Interviewer: Which surface of the target does this binder cover?

Designer: The target is a bacterial ToxN/AbiQ family toxin from a type III toxin-antitoxin system. The 84-residue minibinder pairs with its N-terminal strand and reaches across neighbouring loops and helices. Every structure and binding outcome here is computed rather than measured.

Interviewer: The target sequence is: MRTIKLEIRCHQERTISCPTFVGHFYIWSNLLKLEFFTVSDTYIQFLKKIDSKTPNNYAMGKPFVGVLFSIGEINYIAPLTSAKDKHKSIKNSNPAAFKIYDESDTSVEPKLISVVQLNNMIPVNNIVINKFDISIYDSKYQSLINKEINYIRTHSTLLISKANTLYDIVINKKVPALVNISCNFKDLEHGLSSYIPPA

The starting binder is: NDDDDPDSPKNLAEIDKALAKNLKIAVAQANEAIKISNEELKKTGDAEKSLEEAEAKVRQIFKDFGVSEDEHAKFRVYIEDDDQ

Co-folded model of the target and the binder:
């Protein structure tokens, strides 16, 4: 007798066995746009009136740096923050955060260096963002940024998967704990559609 | 203020518990859908079609519960032959 079964795969067959062709196609399209940007302060202040969970510009004396990607037809930017010890306990199943590791030396264990805060991602268009210029910073900071960019581009399928998962959870209110810490993506999208930048 | 910090131990523990609960419920519903697919397989004898439909049902159930594609990939739907 033939029966259909559902089982959990062994850890050796996890994400490695996912269809790489579909992931490769999305990576190719999104990799050409997965770069670092800053967001105009007038737009940030406009969004903060709608949702106080909007990332702060100048919390550290300078505009936040964010990763640009797409969810459906809408462009989103998610803020990047330096890793702290508390971030080490974030599980891969948590779609609110994407951990970035330094993989530049394959002979050592990758070190956690940064976190993309997907729970604070906001919708944007080309008018409200500016490309982040790393050339004005010292060589140590440029090296860090390049390690972060390389990790994001190599693991972009996971980043996009987490972002889409979180978006769906928040829009459909599926997991209250995640909704409570996340931006109201629908309200902010309505804000973007009505935003008129100053002259 | 720890309660406002999304990465606080309290918020991380609450998120982990909620995600584990959602996955547990999604798996239970997927197993119910598979029971129905097995009843259809008995009636039709079309194993390839029944497997494809079961895989699609399980995928949709996982999406409905907010289970990520990466978590879904840790599971497989397959046919076991017990030989008559």

If I34V were adopted, would it be worth keeping for binding purposes?

Designer: Not especially; predicted binding barely changes. Ile34, in the binder's first helix, rests against the target's Ile4 and Leu6. Valine, one carbon smaller, keeps only Ile4, which suggests that this contact with Leu6 is dispensable. The starting design remains the running best.

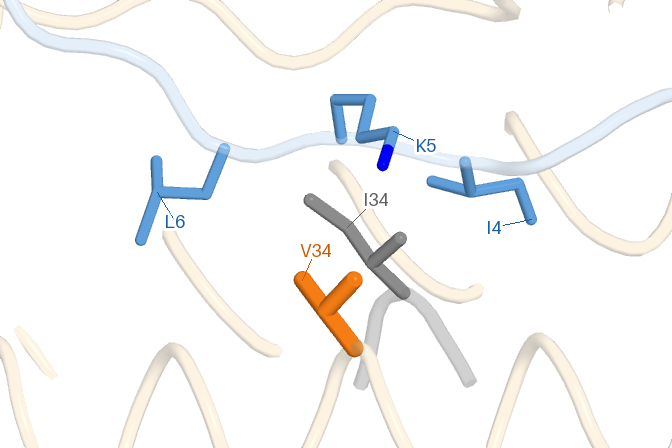
I34V beside target Ile4, Lys5 and Leu6, with the old side chain gray, the new one orange and target residues blue. Throughout, dashed lines are the polar contacts of just the one model drawn; some don't hold up in repeat predictions, and the text doesn't count them.

Interviewer: Would the A73E variant bind less well than the running best?

Designer: No, it is predicted to bind about as well. Ala73, in the binder's third helix, grazes target Arg9, while Glu73 hydrogen-bonds to it through the backbone. Such a bond needs no acidic side chain, which may be why glutamate adds little. Alanine stays.

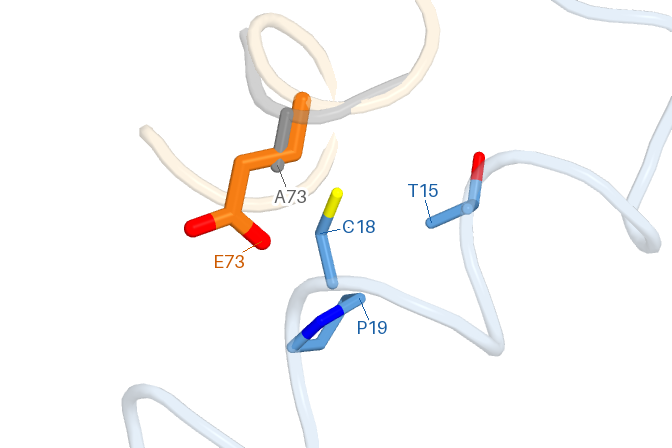
A73E with target Thr15, Cys18 and Pro19.

Interviewer: Is F65L harmful or helpful to the complex?

Designer: Helpful in the predictions, and this variant becomes the running best. Phe65, in the binder's second helix, only brushes target Lys174, and leucine makes no lasting target contact. Elsewhere, binder Asp70 comes to rest against target Leu158. The smaller hydrophobic side chain may let the binder settle differently, but its own contacts don't explain the gain.

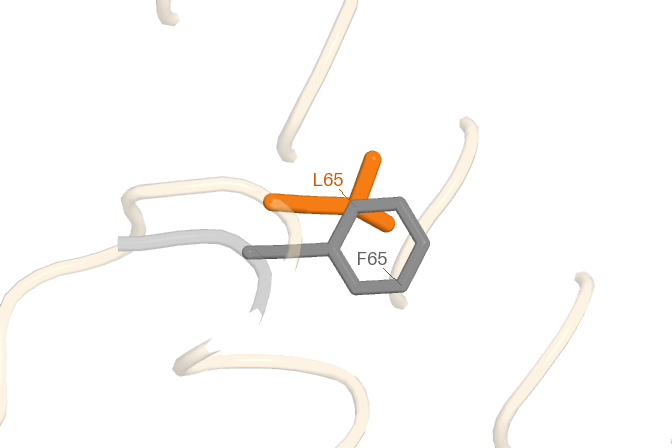
F65L, with no target residue close enough to be drawn.

Interviewer: Would L51P likely compromise the binder's hold?

Designer: Unlikely; the modelled hold stays about the same. In the binder's second helix, proline meets target Ile4 more fully than leucine does, while binder Ile34 loses touch with target Leu6. Proline often disrupts helices, though no binding penalty is predicted here. Leucine is retained.

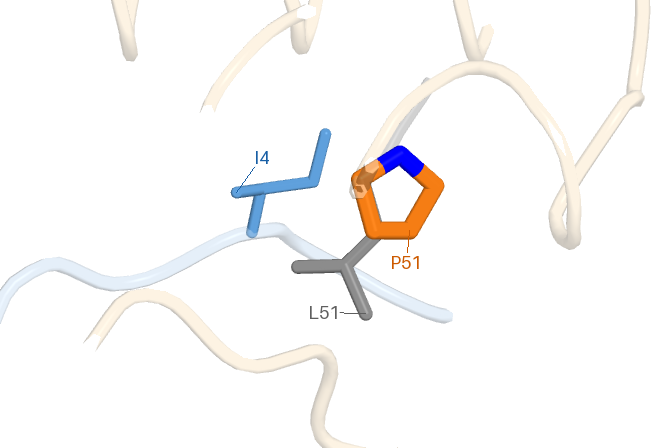
L51P beside target Ile4.

Interviewer: Is G45A tolerated without loss of affinity?

Designer: Yes, with predicted affinity essentially unchanged. Neither glycine nor alanine in this binder loop steadily engages the target, so the added methyl group has no partner there. Binder Lys42 loses its contact with target Met1 at no evident cost. Glycine stays.

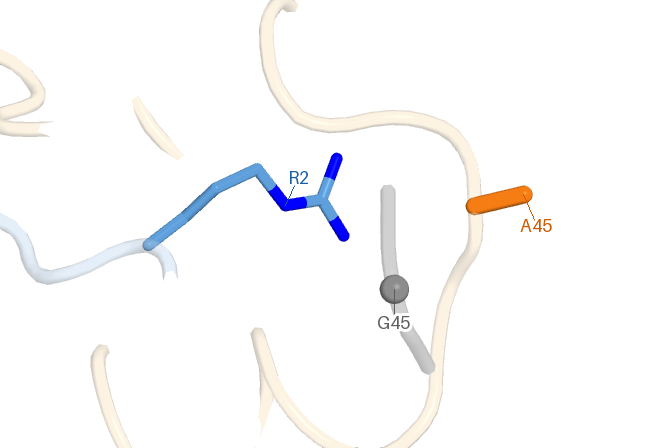
G45A with target Arg2.

Interviewer: Would D16Q be worth keeping for binding?

Designer: Not especially; computed binding hardly moves. Asp16, in the binder's first helix, forms a salt bridge with target Lys91. Neutral glutamine gives that up, but still lies against the lysine and hydrogen-bonds to the backbone of target Ser89. One polar interaction may compensate for the other. Aspartate remains.

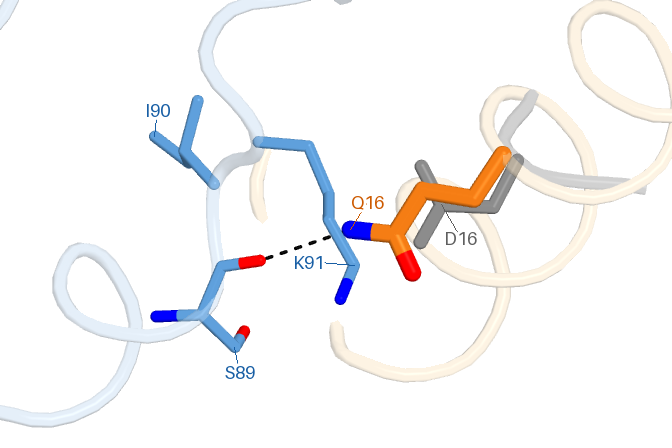
D16Q with target Ser89, Ile90 and Lys91.

Interviewer: Would the D70E variant bind less well than the running best?

Designer: No, it is predicted to bind better, so D70E is carried forward with F65L. From the binder's third helix, both aspartate and glutamate lean on target Leu158. The extra methylene preserves the charge and may allow a more comfortable fit against that leucine, though the unchanged contacts leave the reason open.

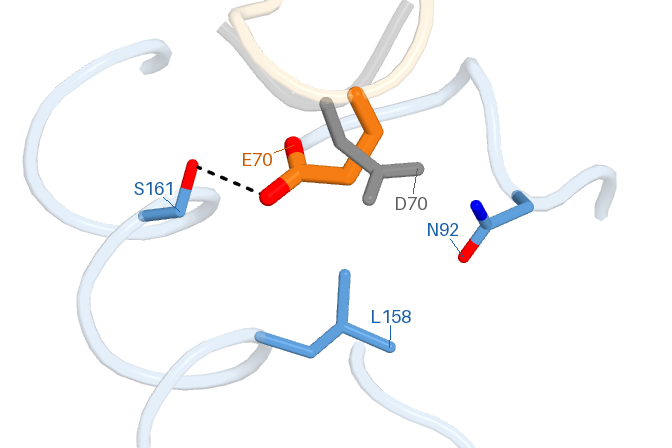
D70E with target Asn92, Leu158 and Ser161.

Interviewer: Does D7F harm or help the complex?

Designer: It helps, according to the predictions. Asp7, in the binder's N-terminal loop, touches target Lys86 and His87 and hydrogen-bonds to the histidine. Phenylalanine gives up that bond but nestles against target His87, Ile90, Ala96, Ala97 and Gln117, while binder Asp5 takes up packing against target Lys86. The ring probably covers this partly hydrophobic patch better than a small, charged side chain can. D7F joins the running best.

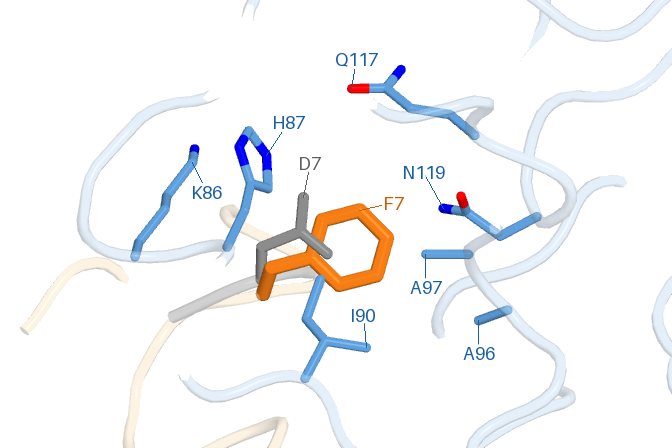
D7F among target Lys86, His87, Ile90, Ala96, Ala97, Gln117 and Asn119.

Interviewer: Would A30W likely compromise the hold on the target?

Designer: Yes, the predicted hold weakens. Ala30, in the binder's first helix, scarcely reaches target Leu6. Tryptophan presses against it, and binder Asp81 gains a salt bridge with target Arg2. However, binder Ile34 loses Leu6, and the hydrogen bonds from binder Glu70 to target Ser161 and binder Tyr78 to target Glu7 disappear. The bulky ring may push the wider interface out of position. Alanine stays.

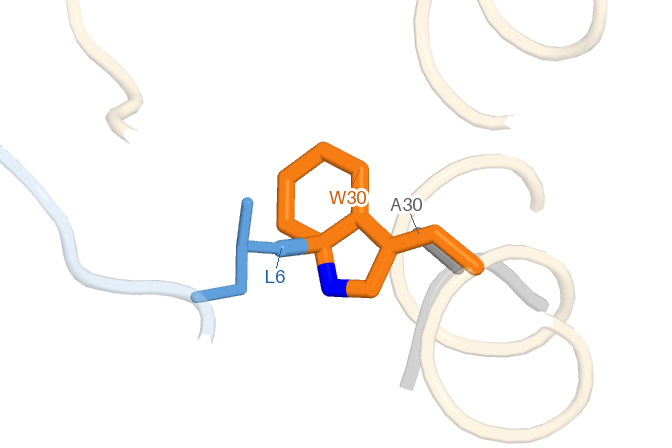
A30W beside target Leu6.

Interviewer: Is R76K tolerated without loss of affinity?

Designer: Yes, expected affinity is about the same. Arg76, on the binder's strand, lies against target Glu7 and Arg9 and forms a salt bridge with Glu7. Lysine keeps the backbone pairing with Glu7 and the Arg9 contact, but moves its salt bridge to target Glu13. Either positive side chain seems able to find an acidic partner. Arginine is retained.

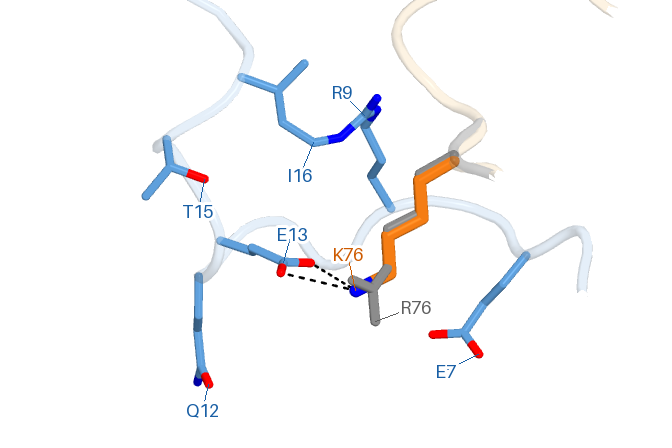
R76K with target residues including Glu7, Arg9 and Glu13.

Interviewer: If E14R were adopted, would it be worth keeping?

Designer: Not especially; modelled binding barely changes. Both side chains reach from the binder's first helix to target Ala177. Since reversing the charge matters so little, the contact probably relies on their hydrocarbon portions. Glutamate stays.

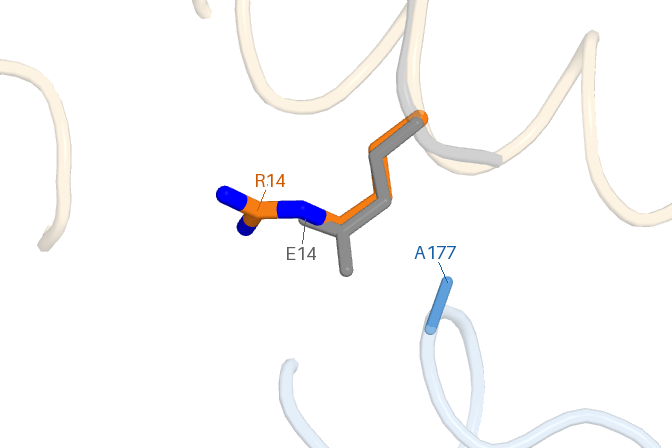
E14R beside target Ala177.

Interviewer: Would the Y78L variant bind less well?

Designer: No, about as well in the predictions. Tyr78, on the binder's strand, lies across target Lys5 and Glu7 and hydrogen-bonds to Glu7. Leucine loses that bond and the packing against Lys5, but still touches Glu7 and pairs with the Lys5 backbone. Target Lys5 also gains a contact with binder Ile34 and a salt bridge with binder Glu80, which may compensate. Tyrosine remains.

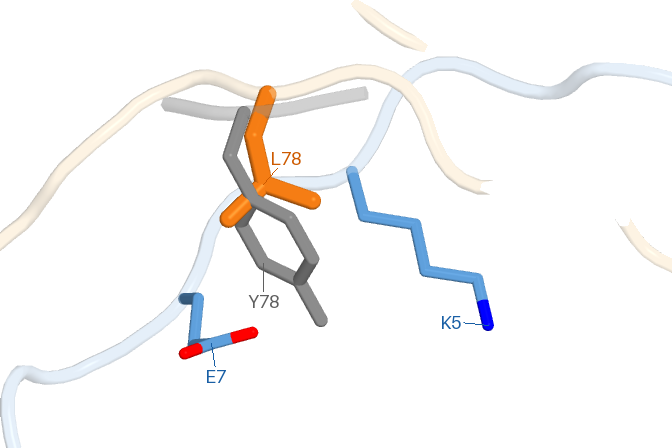
Y78L with target Lys5 and Glu7.

Interviewer: Is D64Q harmful or helpful?

Designer: Neither; it is predicted to be roughly neutral. From the binder's second helix, aspartate and glutamine both just skim target Lys174, so removing the negative charge breaks no established salt bridge. Aspartate stays.

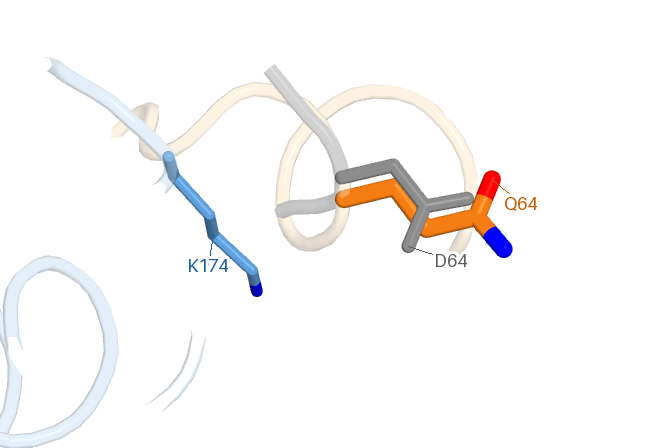
D64Q beside target Lys174.

Interviewer: Would N31I likely loosen the binder's hold?

Designer: Unlikely; the computed hold is much the same. Isoleucine is more hydrophobic than asparagine, but from this spot in the binder's first helix each only grazes target Leu6. Binder Arg76 also comes close to the like-charged target Arg9, with no clear net penalty. Asparagine is retained.

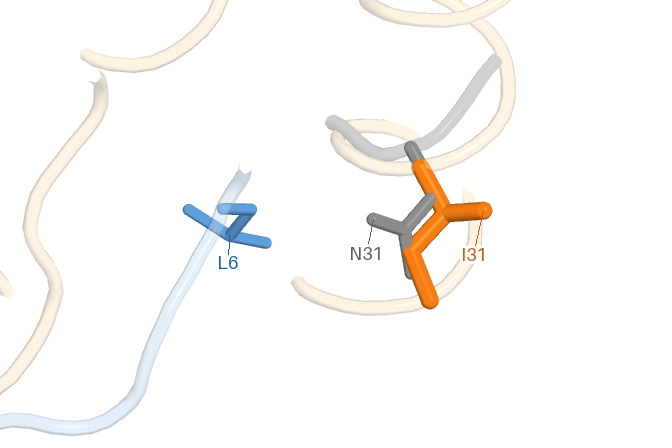
N31I beside target Leu6.

Interviewer: Is A47E tolerated without loss of affinity?

Designer: Yes, with predicted affinity about unchanged. Ala47, in the binder's second helix, hardly reaches target Arg2, whereas glutamate lies against it and forms a salt bridge. Binder Asp81 trades packing for a salt bridge with the same arginine, and binder Ile79 gains contact with target Thr3. The cost of drawing charges away from water may cancel the benefit of pairing them. Alanine stays.

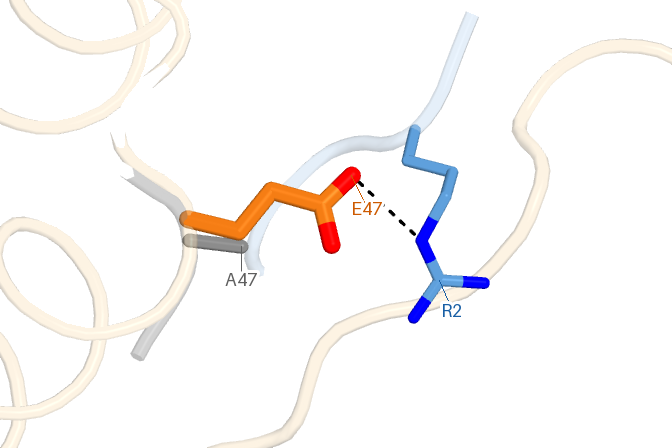
A47E beside target Arg2.

Interviewer: Would N31Y be worth adopting for binding?

Designer: Not especially; binding is expected to stay much as it is. Tyrosine extends from the binder's first helix to rest on target Leu6, which asparagine only brushes. As isoleucine is neutral too, this position seems to contribute little with or without that contact. The running best is unchanged.

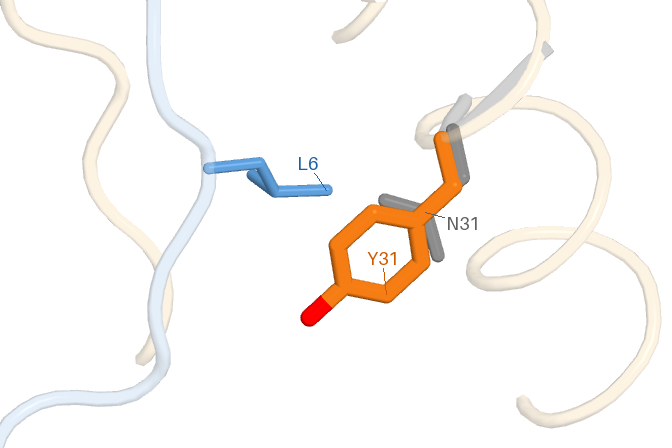
N31Y beside target Leu6.

Interviewer: Would the E69K variant bind less well than the running best?

Designer: No, it is modelled to bind about as well. Glu69, in the binder's third helix, makes only glancing contact with target Ser161 and Thr165, and lysine has no steady target partner. There seems to be little for the charge reversal to disturb. Glutamate remains.

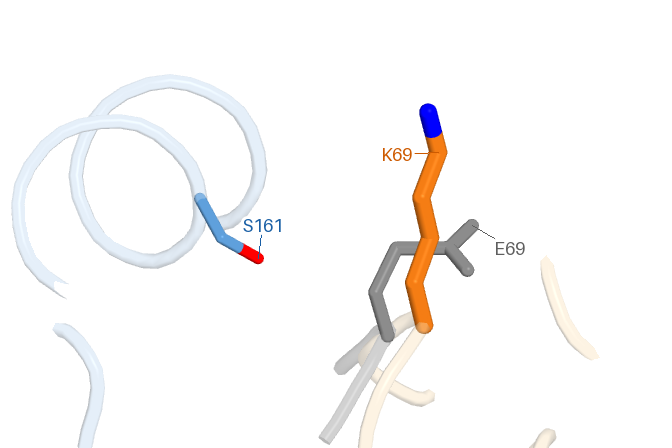
E69K with target Ser161.

Interviewer: Is Y78W harmful or helpful to the complex?

Designer: Neither; the prediction is roughly neutral. On the binder's strand, tryptophan reproduces tyrosine's packing against target Lys5 and Glu7, its hydrogen bond to Glu7 and its backbone pairing with Lys5. Taken with the leucine variant, this suggests that strand pairing matters more here than the particular side chain. Tyrosine stays.

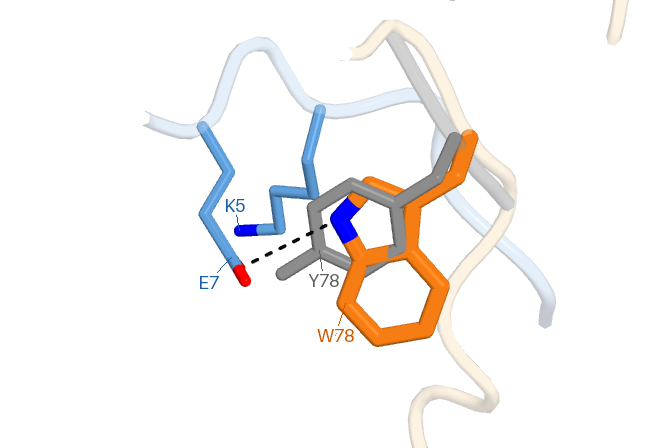
Y78W with target Lys5 and Glu7.

Interviewer: Which design ranks best overall?

Designer: The one combining F65L, D70E and D7F. It is predicted to bind far better than the start, and its interface is modelled with confidence. Its sequence is: NDDDDPFSPKNLAEIDKALAKNLKIAVAQANEAIKISNEELKKTGDAEKSLEEAEAKVRQIFKDLGVSEEEHAKFRVYIEDDDQ

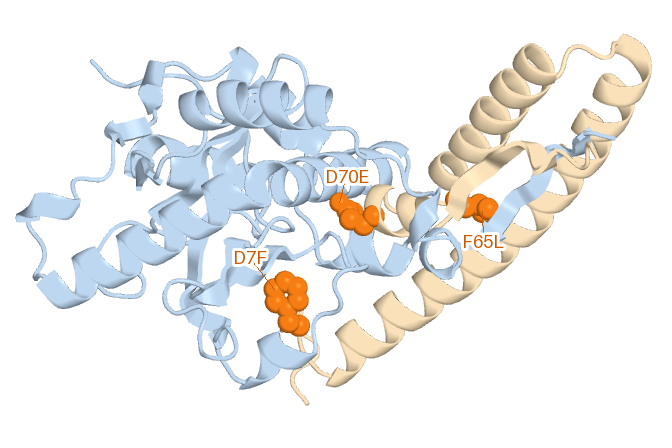
The whole final complex, with the target pale blue, the binder pale orange and the side chains that differ from the start as orange spheres.

Interviewer: What does this target want from a binder?

Designer: The predictions favor a design whose Lys74, Arg76, Tyr78 and Glu80 pair through their backbones with target Arg9, Glu7, Lys5 and Thr3. Alongside, binder Ile34, Leu41, Ala54 and Phe75 cover the hydrophobic row of target Ile4, Leu6 and Ile8, and binder Asn38 hydrogen-bonds to the Ile4 backbone. Further hydrophobic packing puts binder Leu12 against target Ile90, and binder Ile15 and Leu19 against target Leu178. Most of these positions are not varied, so their importance is inferred from the structure.

Among the binder's side chains, the predictions favor phenylalanine at 7 for the patch around target Ile90, Ala96 and Ala97, glutamate over aspartate at 70, and leucine over phenylalanine at 65, probably indirectly. Position 76 accepts arginine or lysine, and 78 accepts tyrosine, leucine or tryptophan. Changing the charge at 14, 16, 47, 64, 69 or 73 offers little predicted benefit. The thing to avoid is tryptophan's bulk at 30, where the predictions favor a small alanine that leaves the surrounding contacts intact.